Substitutions in a nanobody against CsoR

The target was the bacterial copper-sensing transcriptional repressor CsoR: MNEKKAKALLNFKKAQTHISKIMTMIENDEYCVDIMQQNLAVMGLLKSAQQSIMEGHLNSCFKDAMKTNDEDKQQKMIKEILVVSNWANR

The starting nanobody, numbered sequentially along its chain, was: QVQLQESGGGLVQAGGSLRLSCKASGITFSNFITTWYRQAPGKERELVALIVRDGETYTVDSVKGRFTISRDNVQNTVYLEMNNLKPEDTAVYYCNADNFPLGLEYWGQGTQVTVSS

In silico complex, binder last:
């Protein structure tokens, strides 16, 4: 895997173990606000993982666009960049 | 008090091998995800390899087949076995231990690896 996917995998692995902790907190009837704060931490890890994947994709996509004179490939790549960039604002 | 101490760096000729060690005090590595990073001068720190709590390992493509991460739970030490070293492997290598559910993250001070051509 490339380094950007490896960083994303690291964050997904952290999220996986943290979700297991959250489920234990629910089973132990812990305070709901504490559970929600832990869930926010997991959401941060998932967002960071997606940003790492997006960065790797945008870099690859941009490099491929610079190497080609194929207008259809360039337009497809521009549309994909726009879609991915919109996800980053969500 | 938690401390991660890297060792095993040094000067080596291209094609050579080194074994980096990261020894922990104050934590048990099997409760952590452990990651080796490296940082070459003027470059950003980059992930090289990681070992998760259950012992599964992952390496980046740039070192795949040459570097191996492993953990010795008895010695409480994580290793990076580096073979067929190249000048582009020259960097400071850092050990990181992370237990995100507990909000714990620790870094070593780094060990210099220099590969001469």
């Amino acid at each position: 895997m490339n380094e950007k996917k490896a960083k994303a995998l690291l964050n997904f692995k952290k999220a996986q173990t943290h979700i297991s902790k959250i489920m234990t907190m629910i089973e132990n009837d812990e305070y709901c606000v504490d559970i929600m704060q832990q869930n926010l931490a997991v959401m941060g890890l998932l967002k960071s993982a997606q940003q790492s994947i997006m960065e790797g994709h945008l870099n690859s996509c941009f490099k491929d666009a610079m190497k080609t004179n194929d207008e259809d490939k360039q337009q497809k790549m521009i549309k994909e960049i726009l879609v991915v960039s919109n996800w980053a604002n969500r | 008090q938690v401390q991660l101490q890297e060792s095993g760096g040094g000067l080596v000729q291209a094609g050579g091998s080194l074994r980096l060690s990261c020894k922990a005090s104050g934590i048990t590595f099997s409760n952590f995800i452990t990651t080796w990073y490296r940082q070459a001068p003027g470059k950003e720190r980059e992930l090289v390899a990681l070992i998760v709590r259950d012992g599964e390992t992952y390496t980046v493509d740039s070192v795949k087949g040459r570097f191996t991460i492993s953990r010795d739970n008895v010695q409480n030490t994580v290793y990076l076995e580096m073979n067929n070293l190249k000048p582009e492997d020259t960097a400071v290598y850092y050990c990181n231990a992370d237990n995100f559910p507990l909000g714990l993250e620790y870094w070593g001070q780094g060990t210099q690896v220099t590969v001469s051509s």

Nothing here was measured in an experiment; all structures and binding effects are computed predictions.

1. The first variant combined L50A, Y58K and P101T. In the nanobody, Leu50 rested on the target's Leu10, Tyr58 lay against Met1, Leu9 and Lys13, and Pro101 touched Thr17, His18 and Lys21, hydrogen-bonding to Lys21 through its backbone. The combination was predicted to be harmful, and the variant could not be placed reliably on CsoR. Lost nonpolar surface may have mattered, but no single substitution could be blamed.

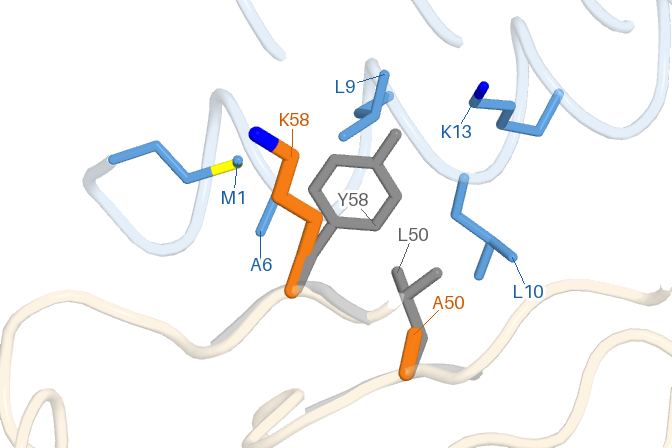
Y58K and L50A overlaid on the earlier design's pose near Met1, Leu9, Leu10 and Lys13, with old side chains gray, new ones orange and target residues blue. These views use one predicted model apiece and draw its polar contacts as dashes; the description keeps to bonds found in a majority of the models.

2. R53T, D98S and P101N came next. Arg53 only grazed the target's Thr17, Asp98 formed a salt bridge with Lys14, and Pro101 sat against Thr17, His18 and Lys21. This was a poorer predicted binder, with no dependable pose. Serine removed the charge opposite Lys14, a plausible cost, though its share was unknown.

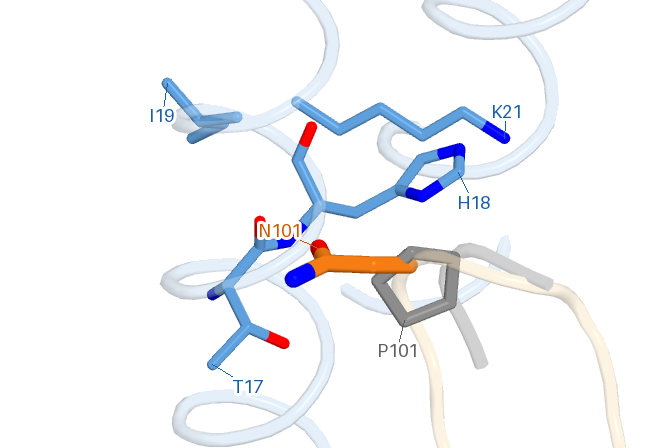
P101N overlaid on the earlier design's pose near Thr17, His18 and Lys21.

3. Y58L and F100M were joined by L102P. Tyr58 covered the target's Met1, Leu9 and Lys13, Phe100 in CDR3 touched Lys14, His18, Ala41 and Leu45, and Leu102 had no steady partner. The modelled interaction got weaker, and its geometry was uncertain. Losing the aromatic rings, or constraining the loop with proline, could have been responsible.

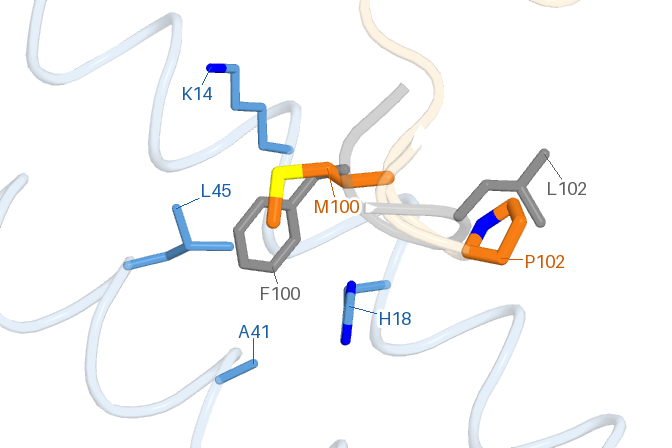
F100M and L102P with the target's Lys14, His18, Ala41 and Leu45.

4. R53K altered only the CDR2 arginine that brushed the target's Thr17. It was predicted to be harmless, with about the same result as before. Lysine settled against Thr17 and kept the positive charge, so the chemistry changed little. The starting sequence remained the working design.

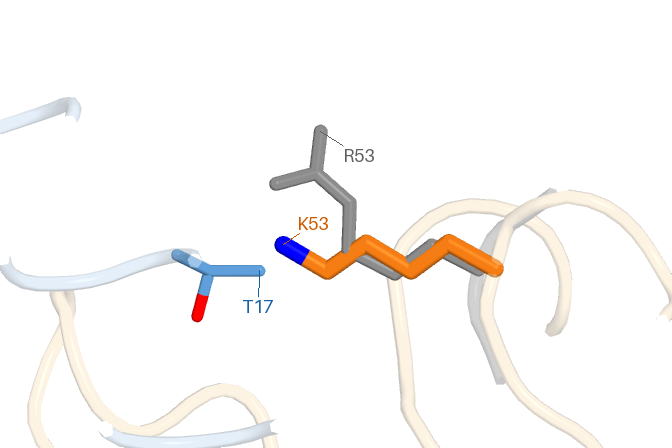
R53K beside the target's Thr17.

5. Y58P replaced the CDR2 tyrosine lying across the target's Met1, Leu9 and Lys13. The modelled interaction weakened, and no trustworthy pose emerged. Proline probably could not cover the same surface, and it may also have distorted the nanobody's backbone.

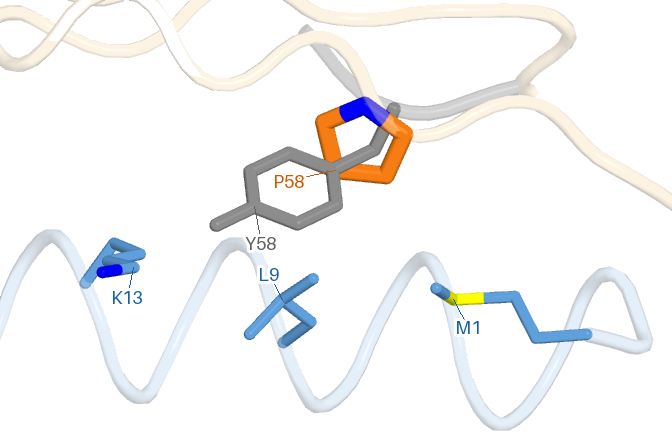
Y58P with the target's Met1, Leu9 and Lys13.

6. Y58D put a negative charge in place of that same ring, near the target's Lys13. The result was a poorer predicted binder whose position on CsoR was unresolved. Together with the proline result, this suggested that the site needed a broad surface against Met1, Leu9 and the hydrocarbon stem of Lys13 more than an opposite charge.

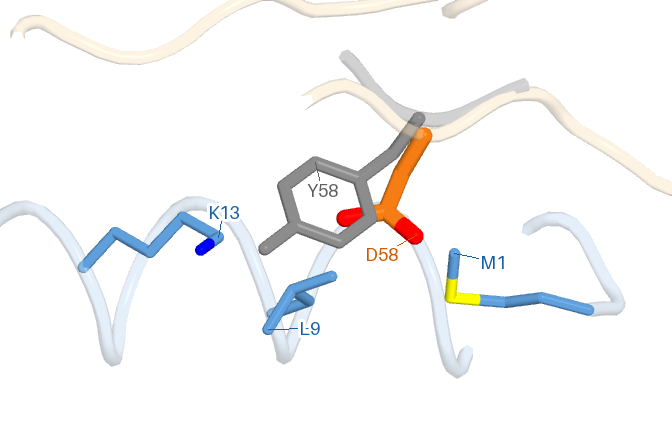
Y58D with the target's Met1, Leu9 and Lys13.

7. L50F, Y58N and L102F were made together. Leu50 touched the target's Leu10, Tyr58 met Met1, Leu9 and Lys13, and Leu102 made no lasting contact. The set was predicted to be harmful and gave no reliable complex. Removing Tyr58 was a reasonable suspect, given the preceding variants, but the effect of either phenylalanine was hidden.

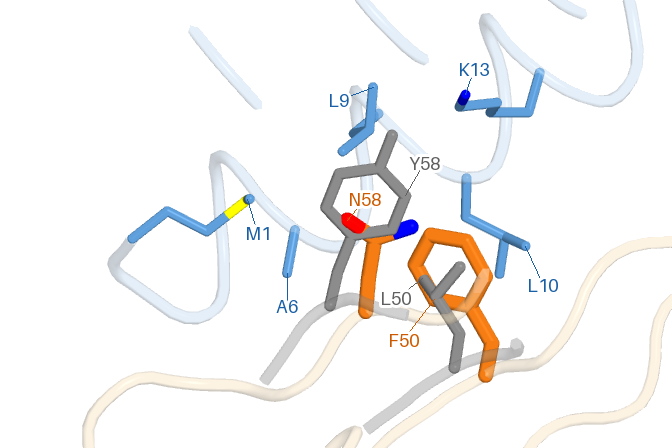
Y58N and L50F with the target's Met1, Leu9, Leu10 and Lys13.

8. F100H exchanged the ring that touched the target's Lys14, His18, Ala41 and Leu45 for a smaller, polar one. The modelled interaction got stronger. His100 stayed against Ala41 and Leu45 and formed a hydrogen bond with His18, although it left Lys14, and the nanobody's Ile33 lost touch with Leu10. A compact ring able to hydrogen-bond apparently suited this partly polar site. This variant became the working design.

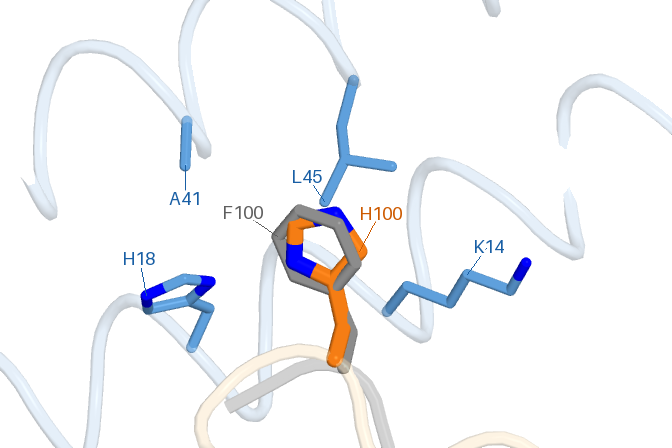
F100H among the target's Lys14, His18, Ala41 and Leu45.

9. H100I then placed a branched hydrocarbon where histidine had bonded to the target's His18 and touched Ala41 and Leu45. It was a far poorer predicted binder, without a credible pose. Isoleucine offered neither a flat ring nor a side-chain hydrogen bond, so hydrophobicity alone seemed insufficient here.

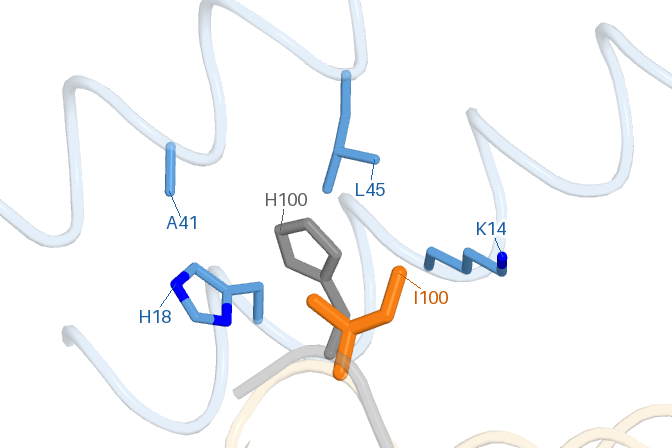
H100I with the target's Lys14, His18, Ala41 and Leu45.

10. L50F was now made alone, enlarging the CDR2 residue that rested on the target's Leu10. It was predicted to be helpful. Phe50 kept Leu10 and also reached Leu9, probably covering this nonpolar stretch of helix more completely. That pointed to the accompanying substitutions as the trouble in variant 7, although that variant also lacked His100. Phe50 joined His100 in the working design.

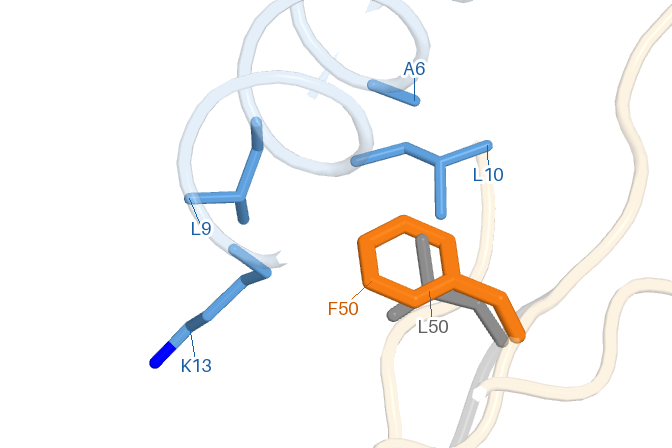
L50F with the target's Ala6, Leu9, Leu10 and Lys13.

11. The next variant carried E56Q, D98E and P101M. In the working design, Glu56 and Asp98 formed salt bridges with the target's Lys13 and Lys14, respectively, and Pro101 met Thr17, His18 and Lys21. The modelled interaction became weaker. Glu98 and Met101 preserved the earlier contacts, but Gln56 made a hydrogen bond to Lys13 in place of the salt bridge, and His100 touched His18 without bonding to it. Either change could have contributed.

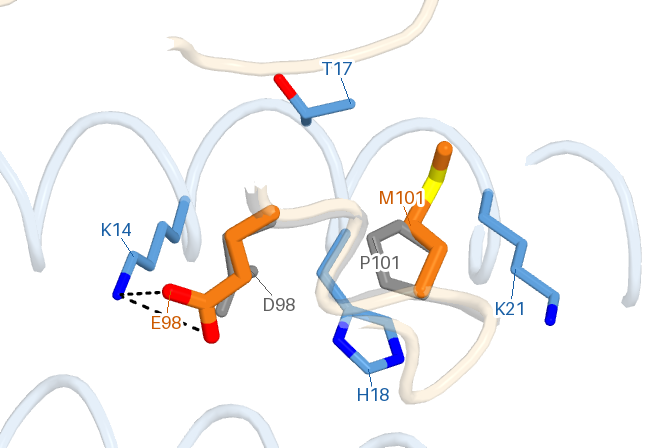
P101M and D98E with the target's Lys14, Thr17, His18 and Lys21.

12. F50Y added a hydroxyl to the ring covering the target's Leu9 and Leu10. This was predicted to be very harmful. Tyr50 hydrogen-bonded to the backbone of Ala6 and Leu10 and still touched Leu10, but it lost Leu9. The nanobody's Leu47 also left Leu10, while Ile33 regained it. The new bonds probably did not repay the cost of burying a polar group and rearranging a nonpolar patch.

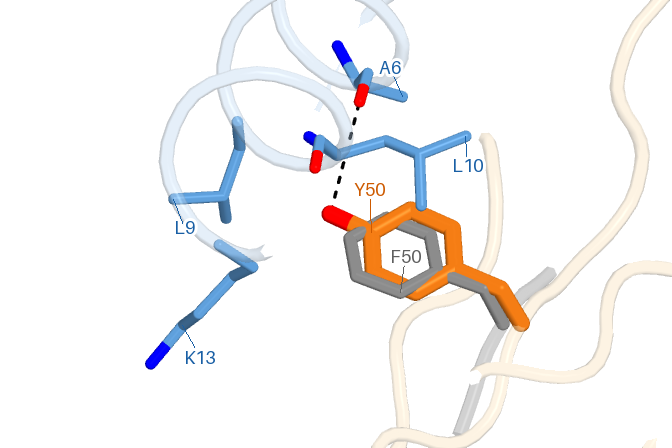
F50Y with the target's Ala6, Leu9, Leu10 and Lys13.

13. R53E, P101A and L102G were introduced together. Arg53 by now lay against the target's Thr17, Pro101 touched Thr17, His18 and Lys21, and Leu102 just skimmed Lys21. The variant was a better predicted binder. Glu53 touched Thr17 and hydrogen-bonded to it. Ala101 gave up Thr17 but kept His18 and Lys21, including the backbone hydrogen bond, and Gly102 had no steady contact. The new bond, a negative charge near a lysine-rich helix or a more flexible CDR3 might have helped, but these could not be separated. All three substitutions entered the working design.

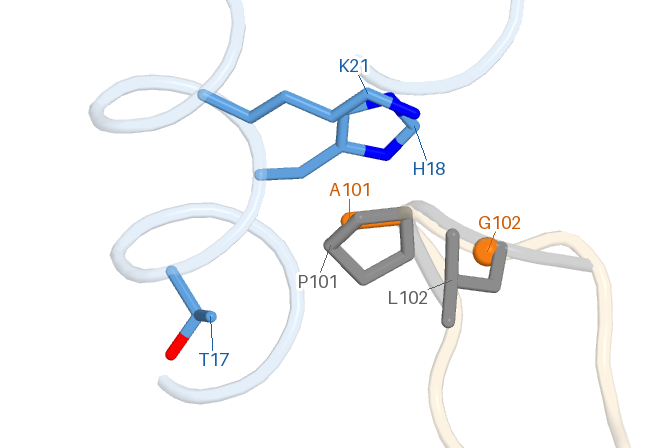
P101A and L102G with the target's Thr17, His18 and Lys21.

14. I33Y enlarged the CDR1 residue that lay against the target's Lys13 and Lys14. The modelled interaction got weaker. Tyr33 additionally reached Leu10 and Thr17, hydrogen-bonding to Thr17 and the backbone of Lys13. Its neighbours, however, lost ground: Leu47 left Leu10, Val52 left Lys13, and Glu53 lost its bond to Thr17. The larger ring seemed to gain its contacts at their expense.

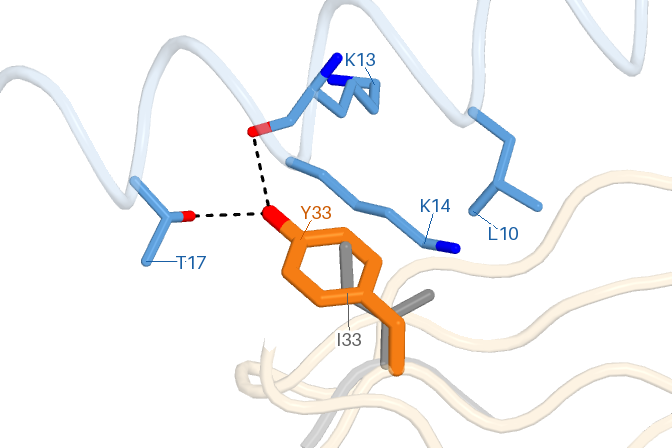
I33Y with the target's Leu10, Lys13, Lys14 and Thr17.

15. V52N put an amide in place of the valine resting on the target's Lys13. A poorer predicted binder resulted. Asn52 found no steady partner, which suggested that valine had been useful as a nonpolar surface against the lysine's hydrocarbon stem.

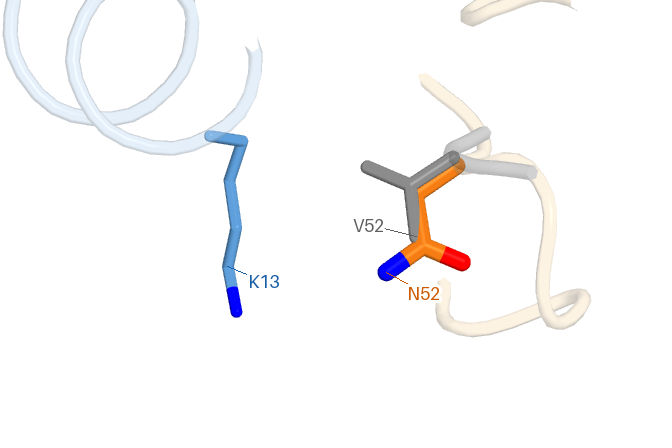
V52N beside the target's Lys13.

16. H100W replaced a histidine that, in the current working design, touched the target's His18 and Leu45 and hydrogen-bonded to the backbone of Ala41. The modelled interaction became much weaker. Trp100 touched Lys14, His18 and Leu45, and Ile33 regained Leu10, but the bond to Ala41 was gone. The double ring was probably too bulky to take up histidine's bonding position.

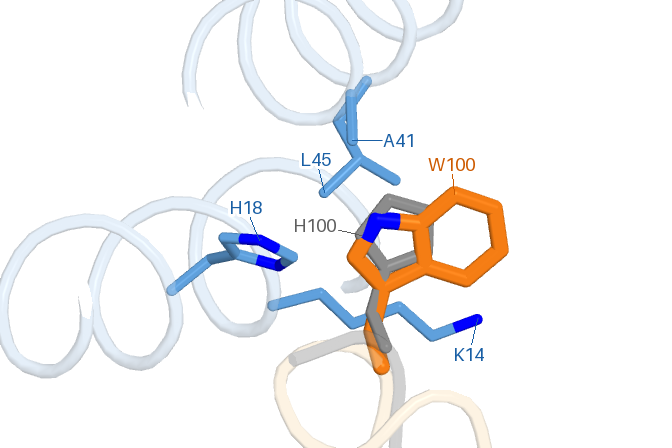
H100W with the target's Lys14, His18, Ala41 and Leu45.

17. F50Q, Y58W and H100Y were combined. Phe50 covered the target's Leu9 and Leu10; Tyr58 touched Met1, Leu9 and Lys13, now also hydrogen-bonding to Lys13; and His100 met His18, Leu45 and the backbone of Ala41. The set was predicted to be severely harmful, and no convincing pose was found. A polar group at 50 and a larger ring at 100 echoed earlier losses, but the individual effects remained unknown.

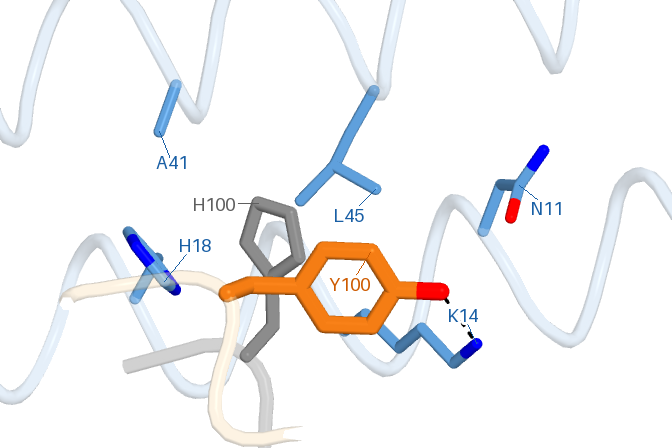
H100Y with the target's Lys14, His18, Ala41 and Leu45.

The best design overall was variant 13, carrying L50F, R53E, F100H, P101A and L102G. It was a far better predicted binder than the start, with moderate confidence in the modelled interface. Its sequence was: QVQLQESGGGLVQAGGSLRLSCKASGITFSNFITTWYRQAPGKERELVAFIVEDGETYTVDSVKGRFTISRDNVQNTVYLEMNNLKPEDTAVYYCNADNHAGGLEYWGQGTQVTVSS

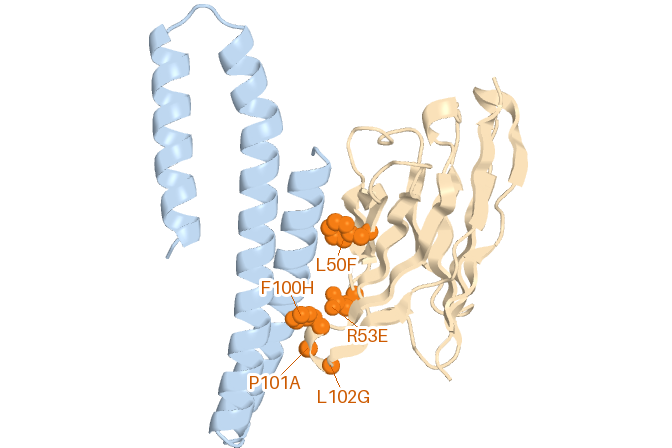
The final complex, with CsoR in pale blue, the nanobody in pale orange and side chains that differ from the start as orange spheres.

Taken together, the predictions favored nonpolar cover over the target's Leu9 and Leu10, best supplied by the nanobody's Phe50, with Tyr58 alongside and Ile33 and Val52 against Lys13. At position 100 they favored histidine, a compact ring that could both touch Leu45 and hydrogen-bond to His18 or the backbone of Ala41.

The favored design also placed acidic side chains at 56 and 98, opposite the target's Lys13 and Lys14, and used Glu53 to bond to Thr17 and the backbone of Ala101 to bond to Lys21. These positions, like Gly102, owed their support to contacts or combined substitutions, so their individual value was less certain. The framework residues Glu46, Leu47, Val60 and Asp61 held the target's N-terminal stretch from Met1 to Leu10 and were never varied.

The predictions argued against a hydroxyl on the ring at 50, proline or aspartate at 58, asparagine at 52, tyrosine at 33, and isoleucine or tryptophan at 100. They favored hydrogen bonds that left the neighbouring nonpolar contacts largely in place over those gained by displacing them.